# Designing a minibinder against a DUF4314 domain-containing protein

A phenylalanine in a loop is the landmark of this site on the target, a DUF4314 domain-containing protein from Eubacteriales. The site also includes several acidic side chains, and the binder is an 85-residue minibinder. Every structure here is a computed model, and every verdict on binding is a prediction drawn from it.

Target sequence: MIKAEKLQTLQIQYPFGSRIELLQMDDPTSPLVGTKGTIIGVDDIGDILVDWDNGSFLNVVLEVDRIRKNSE

Starting binder sequence: SHEEEFEEKLREAGISEEAVEEIMDRFGPPPYDKRFHANREELEEVLSEIEDFSEEEMRIILALLIDFLRLVSSEYRRELAKANQ

Structure prediction before any mutation:
Amino acid sequence: MIKAEKLQTLQIQYPFGSRIELLQMDDPTSPLVGTKGTIIGVDDIGDILVDWDNGSFLNVVLEVDRIRKNSE
Amino acid sequence: SHEEEFEEKLREAGISEEAVEEIMDRFGPPPYDKRFHANREELEEVLSEIEDFSEEEMRIILALLIDFLRLVSSEYRRELAKANQ
Repeated sequence: MIKAEKLQTLQIQYPFGSRIELLQMDDPTSPLVGTKGTIIGVDDIGDILVDWDNGSFLNVVLEVDRIRKNSE
Repeated sequence: SHEEEFEEKLREAGISEEAVEEIMDRFGPPPYDKRFHANREELEEVLSEIEDFSEEEMRIILALLIDFLRLVSSEYRRELAKANQ
């Protein structure tokens, strides 16, 4: 579990509804690089919950995955 | 382990031991001998091949399976990153 202050900081940095693009996720079941998604939250260990446009439900692990924030 | 916790939750939901074994065979942690994409539609398709679950059973299994796969995938990626340091 991360501390409440850290969770709040991540929620401000990655707000619900934000659009992102996947740049790197080393998992055989992951979306393709370039897939876009919508942030639906931050969990209690600091991972980003995403509704990916291709239907994937995999979280972003900020320590190892790479994403880009999009304006759209 | 996440596997043991997931199996226990399936059994507590009334899923047969035979179905639990098949679910774990198809969706167990890496290495993935049988590939699937981590999306809801594909999970439903694969689960329907295992057994004709009721609508309520399918909803419960999917919720538990999605949570399980998120955790296992996140752990896998963290562990892979450590191994590459």

At the start, binder Leu43, Ile66 and Leu69 gather around target Phe57, while binder Arg77 and Arg78, on the fourth helix, face acidic residues. Each mutant is made from the running best, initially this design.

1. Binding to the target under A38E and R77K is predicted to be severely impaired. In the running best, binder Ala38 pairs backbones with target Phe57, and binder Arg77 forms a salt bridge with target Asp65. The mutant cannot be placed reliably. Glutamate may crowd the backbone pairing, and lysine may lack arginine's reach, but neither replacement is tested alone.

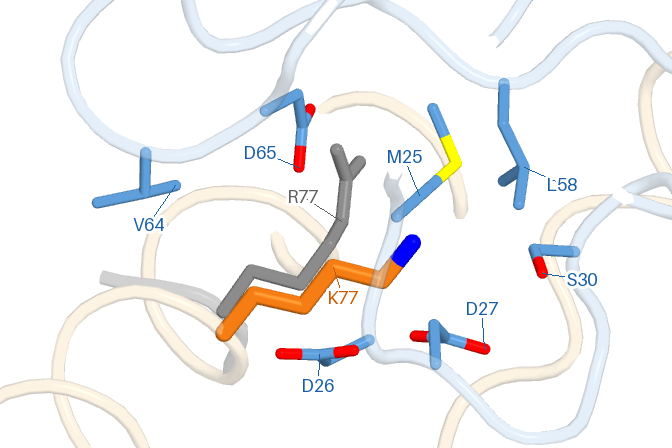
R77K overlaid on the earlier pose near target Asp26, Asp27 and Asp65, with the old side chain gray, the new one orange and the target blue. Only one of the repeated predictions is pictured each time, with dashes for its possible hydrogen bonds; the text counts only contacts that most of the models share.

2. The F36I, A38P, S73A and L80P mutant, modelled with the target, appears to be a far weaker binder. Its position is uncertain, so only the old contacts offer clues. Proline removes the backbone NH at binder position 38, which pairs with target Phe57, and may distort the helix at position 80. Alanine also lacks the hydroxyl with which binder Ser73 bonds to target Asp27.

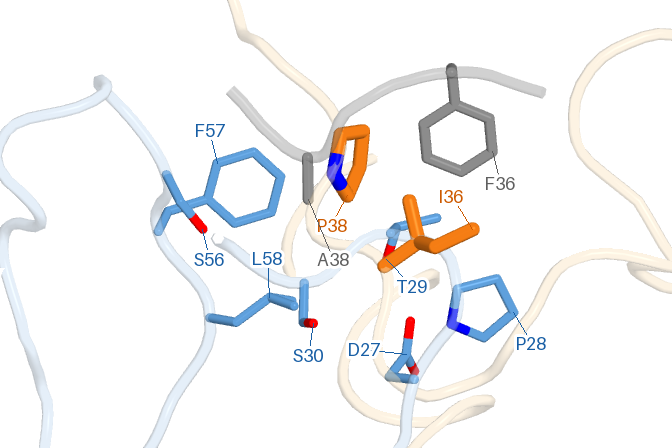
A38P and F36I overlaid on the earlier pose, near target Thr29, Ser56 and Phe57.

3. Between the running best and the R70H and R78Q mutant, the better predicted binder is the running best, by far. Binder Arg70 bonds to the backbone of target Phe57, and binder Arg78 forms salt bridges with target Asp47 and Glu63. No dependable arrangement emerges for the mutant, whose shorter, largely neutral side chains may suit this acidic surface poorly.

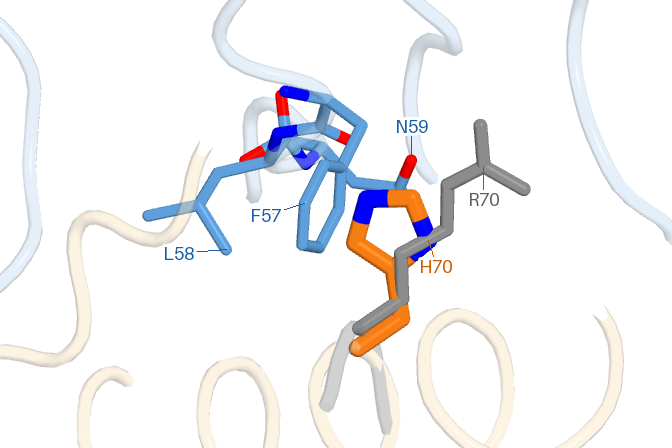
R70H overlaid on the earlier pose, beside target Phe57, Leu58 and Asn59.

4. In the complex, R35K, L43H, L69I and R78F together are expected to reduce affinity sharply. Binder Leu43 and Leu69 originally rest against target Phe57, while binder Arg35 has no lasting contact. The model leaves the mutant's placement unresolved. Disturbed packing around the ring and the missing charge at binder position 78 are both plausible causes.

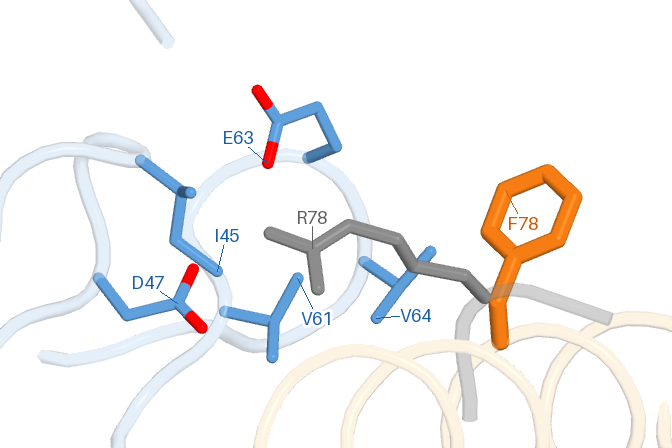
R78F with target Ile45, Asp47, Val61 and Glu63.

5. Introduced into the running best, R35P and R40H produce essentially no change in predicted binding. Binder position 35 still has no stable partner, and His40, like Arg40, only grazes target Gly55 and Phe57, which may explain the tolerance. Binder Arg70 gains a hydrogen bond to target Asn59, and Arg77 a salt bridge with target Asp27, without evident benefit. The starting design stays.

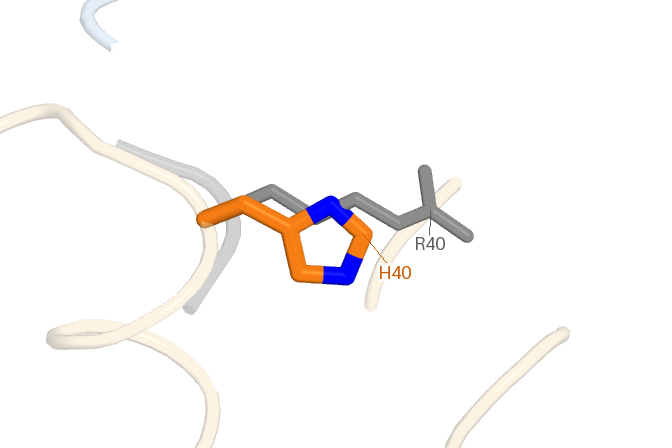
R40H, with no target residue near enough to draw.

6. Predicted binding under A38S and L43Y is impaired. Binder Ser38 touches target Ser56 but lacks alanine's backbone hydrogen bonds to Ser56 and Phe57. Binder Tyr43 still meets target Phe57, as leucine does. The larger ring might push the binder loop out of register, although the effects of the replacements cannot be separated.

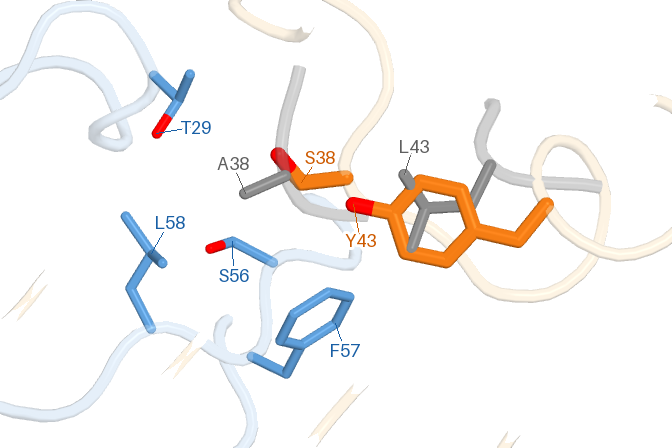
A38S and L43Y with target Thr29, Ser56, Phe57 and Leu58.

7. Modelled in the complex, the A38S and R70N mutant seems a stronger binder, and it becomes the running best. Binder Asn70 keeps arginine's hydrogen bond to the target Phe57 backbone and adds bonds to the backbone and side chain of target Asn59. A short amide, able to donate and accept hydrogen bonds, appears well matched to this stretch. Binder Ser38 now retains the backbone pairing and also bonds to the target Thr29 backbone, so serine alone is unlikely to explain the previous loss. Elsewhere, binder Asn39 gains a bond to the target Asn54 backbone, while binder Tyr76 leaves target Asp27.

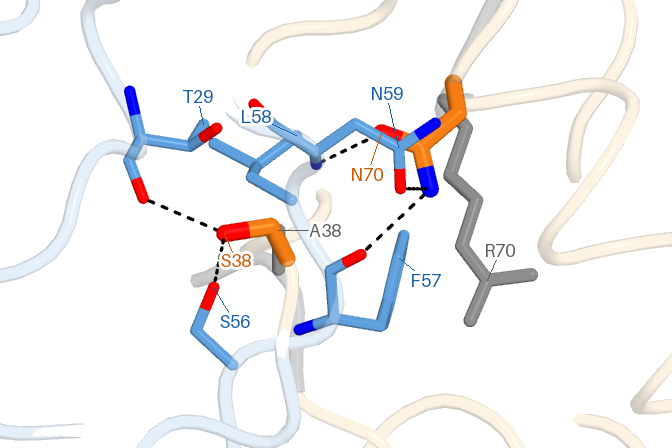
A38S and R70N with target Thr29, Phe57 and Asn59.

8. Of the running best and the F36L, R40H, I66L and L69A mutant, the prediction strongly favors the running best. There, binder Arg40 now forms a salt bridge with target Asp51 and pairs backbones with target Gly55. Histidine loses both, so a replacement tolerated in mutant 5 may cost more here. Binder Leu66 and Ala69 still touch target Phe57, though alanine offers less surface, and binder Ser38 loses its backbone bonds to target Ser56 and Phe57.

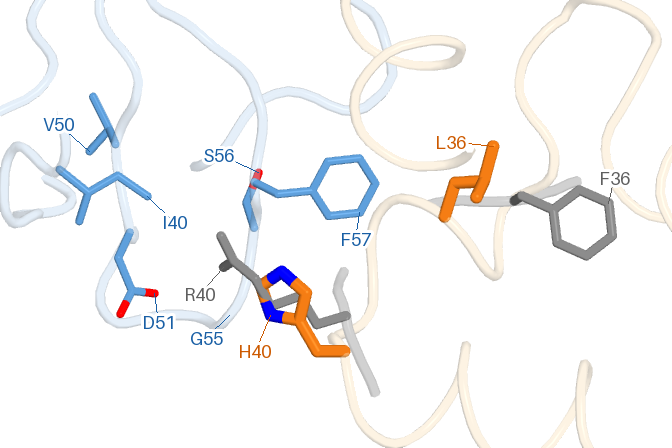
R40H and F36L with target Asp51, Gly55 and Phe57.

9. For the bound design, I66R with N70F is predicted to lower affinity greatly. Binder Phe70 lies against target Leu49, Phe57 and Asn59 but makes none of asparagine's hydrogen bonds. Binder Arg66 keeps contact with target Phe57 while bringing charge into a hydrophobic cluster, and binder Arg40 loses its backbone bond to target Gly55. Added bulk seems a poor substitute for the polar contacts.

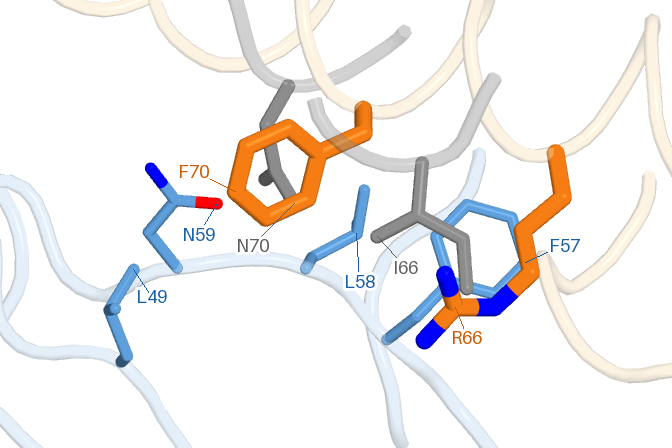
N70F and I66R with target Leu49, Phe57 and Asn59.

10. Placed in the running best, L71I and L80H produce a loss in computed binding. Binder Leu71 and Leu80 only brush target Ile45 and Asp26, respectively, and their replacements hold no stable contact. Binder Arg77 even gains a salt bridge with target Asp27. These contacts do not readily explain the loss.

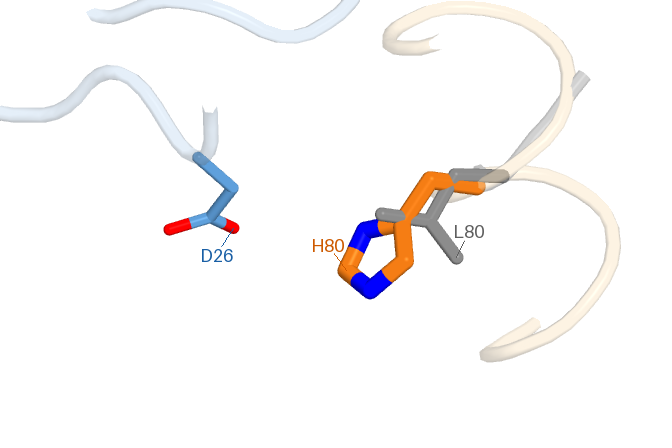
L80H beside target Asp26.

11. Binding under F36Y, R40K, R77Y and R78K is expected to be heavily impaired. In the running best, binder Arg40 pairs with target Asp51, Arg77 with target Asp65, and Arg78 with target Asp47 and Glu63. The mutant has no trustworthy bound model. Tyrosine removes a charge, and lysine keeps one without arginine's broad hydrogen-bonding group, so weakened salt bridges are a reasonable guess.

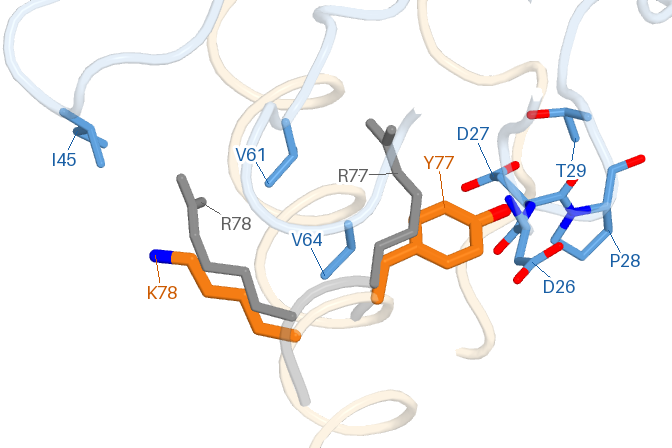
R77Y and R78K overlaid on the earlier pose, near target Asp26, Asp27, Ile45 and Val61.

12. The N70R and S74I mutant, as modelled, looks a much weaker binder. Binder Arg70 holds the target Phe57 backbone but gives up the bonds to target Asn59, and binder Arg40 loses its backbone bond to target Gly55. Binder Ile74 meets target Val61 more fully than serine does. The result fits a preference for Asn70 without isolating it.

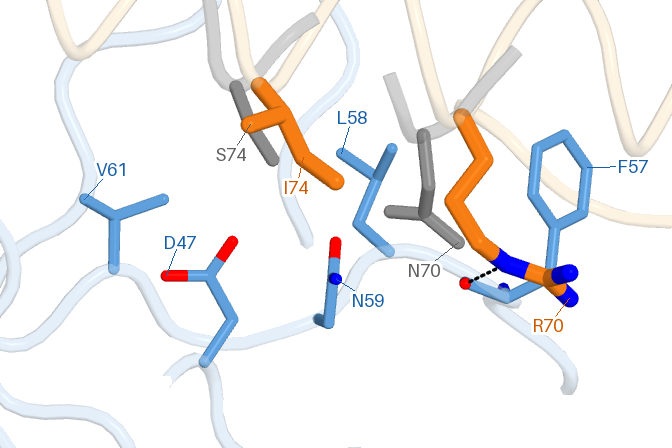
N70R and S74I with target Asp47, Phe57, Asn59 and Val61.

13. Between the L43F, N70S, R77M and A81L mutant and the running best, the latter is predicted to bind far better. The mutant finds no convincing position. Methionine cannot reproduce the salt bridge from binder Arg77 to target Asp65, and serine may be too short to match the bonds of binder Asn70. Larger residues at binder positions 43 and 81 could also crowd target Phe57 and Val64.

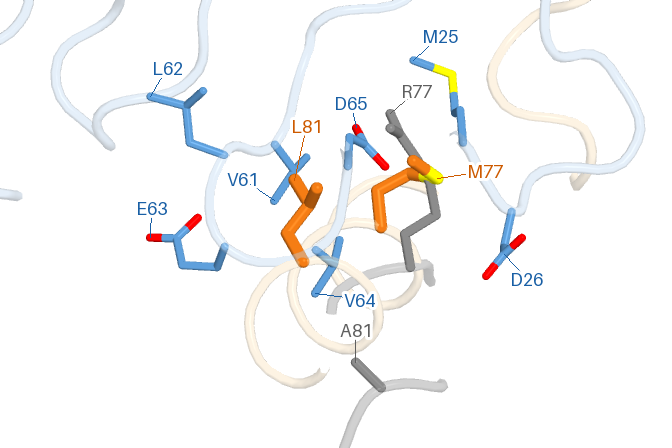
R77M and A81L overlaid on the earlier pose, near target Met25, Val64 and Asp65.

14. In the complex, S38A, I61V, N70R and R78L amount to a large reduction in predicted affinity. Binder Leu78 touches target Val61 and Glu63 but forms no salt bridge, and binder Arg70 again lacks the bonds to target Asn59. These seem the likeliest causes, although binder Ala38 also loses hydrogen bonds to target Thr29 and Phe57. Binder position 61 has no persistent contact in either form.

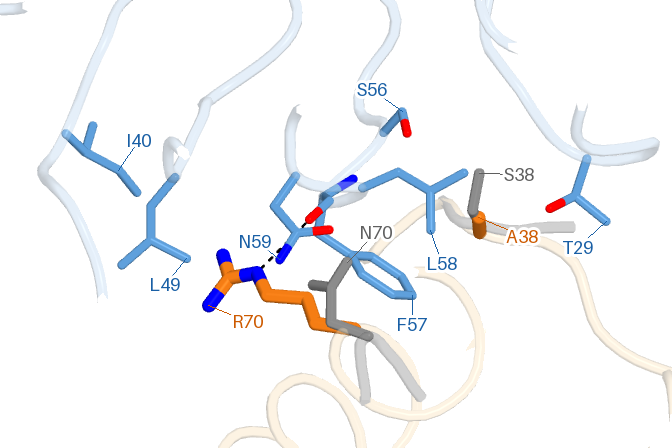
S38A and N70R with target Thr29, Leu49, Phe57 and Asn59.

15. Introduced into the running best, D33Y, S38A, L69M and S74T produce a gain in predicted binding, and all are carried forward. Binder Asp33 has no regular partner, whereas Tyr33 lies against target Pro28 and Thr29; aromatic rings often sit well on proline. Binder Thr74 firms up a glancing contact with target Val61, binder Met69 stays on target Phe57, and binder Tyr76 returns to target Asp27. Binder Ala38 keeps its backbone bond to target Ser56 but loses those to Thr29 and Phe57. The added packing may outweigh this, though no single replacement can be credited.

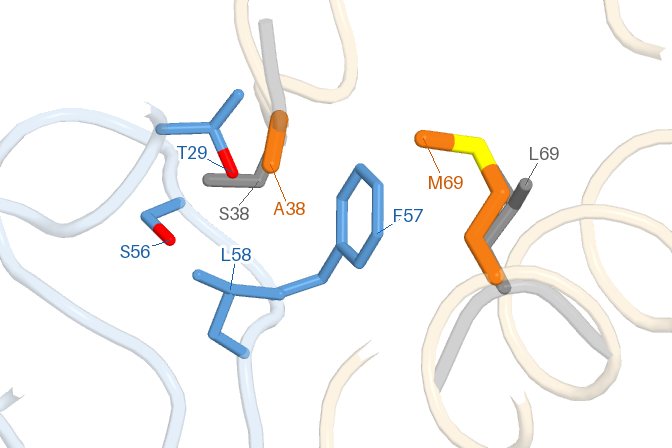
S38A and L69M with target Thr29, Ser56, Phe57 and Leu58.

16. Computed binding under Y33D, N70R, L71E and R78L is greatly impaired. The binder loses its tyrosine contact with target Pro28 and Thr29, its asparagine bonds to target Asn59, and its salt bridges with target Asp47 and Glu63. Binder Asp33 and Glu71 find no stable partners and add negative charge that this acidic site may repel. A new bond from binder Thr74 to target Asn59 apparently cannot compensate.

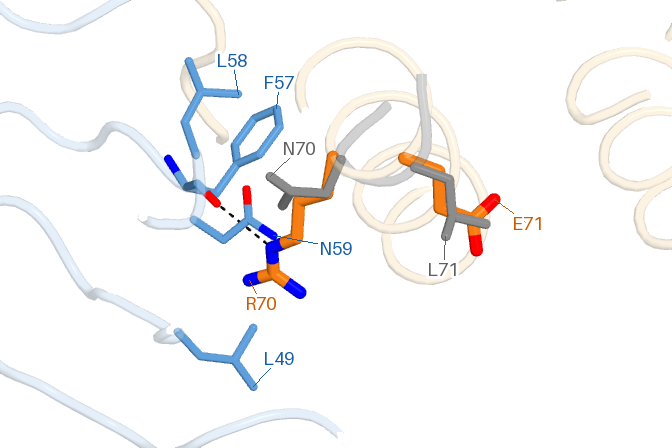
N70R and L71E with target Leu49, Phe57 and Asn59.

The best design overall is mutant 15. It differs from the start by D33Y, L69M, R70N and S74T, is predicted to bind better, and has a confidently modelled interface.

Final binder sequence: SHEEEFEEKLREAGISEEAVEEIMDRFGPPPYYKRFHANREELEEVLSEIEDFSEEEMRIILALLIDFMNLVSTEYRRELAKANQ

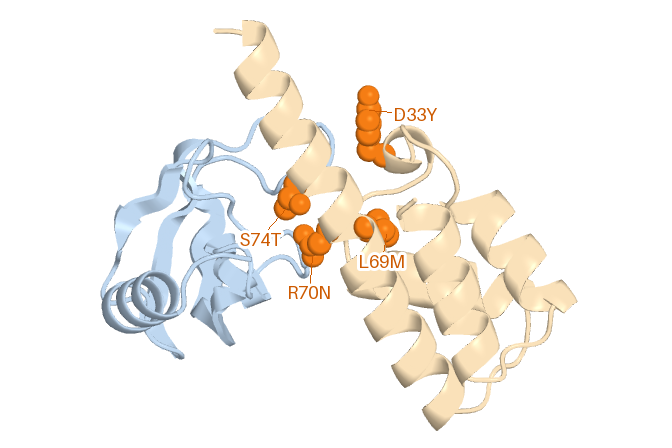
The final complex, with the target pale blue, the binder pale orange and side chains that differ from the start as orange spheres.

The predictions favor a binder that surrounds target Phe57 with nonpolar side chains, here Leu43, Ile66 and Met69, and bonds to the neighboring target backbone. That calls for a small residue at binder position 38, alanine or serine, and an asparagine at position 70 to engage target Asn59. They also favor arginines facing the acids: binder Arg40 at target Asp51, Arg77 at target Asp65, and Arg78 at target Asp47 and Glu63. Around these, the best model has an aromatic at binder position 33 against target Pro28, a hydroxyl at 73 for target Asp27, and threonine at 74 against target Val61.

Mutants fare poorly in the predictions when they replace binder Arg77, Arg78 or Asn70, put proline or glutamate at position 38, or bring rings to position 43 or charge to position 66. Since every mutant combines replacements, these preferences are inferences from the overall pattern.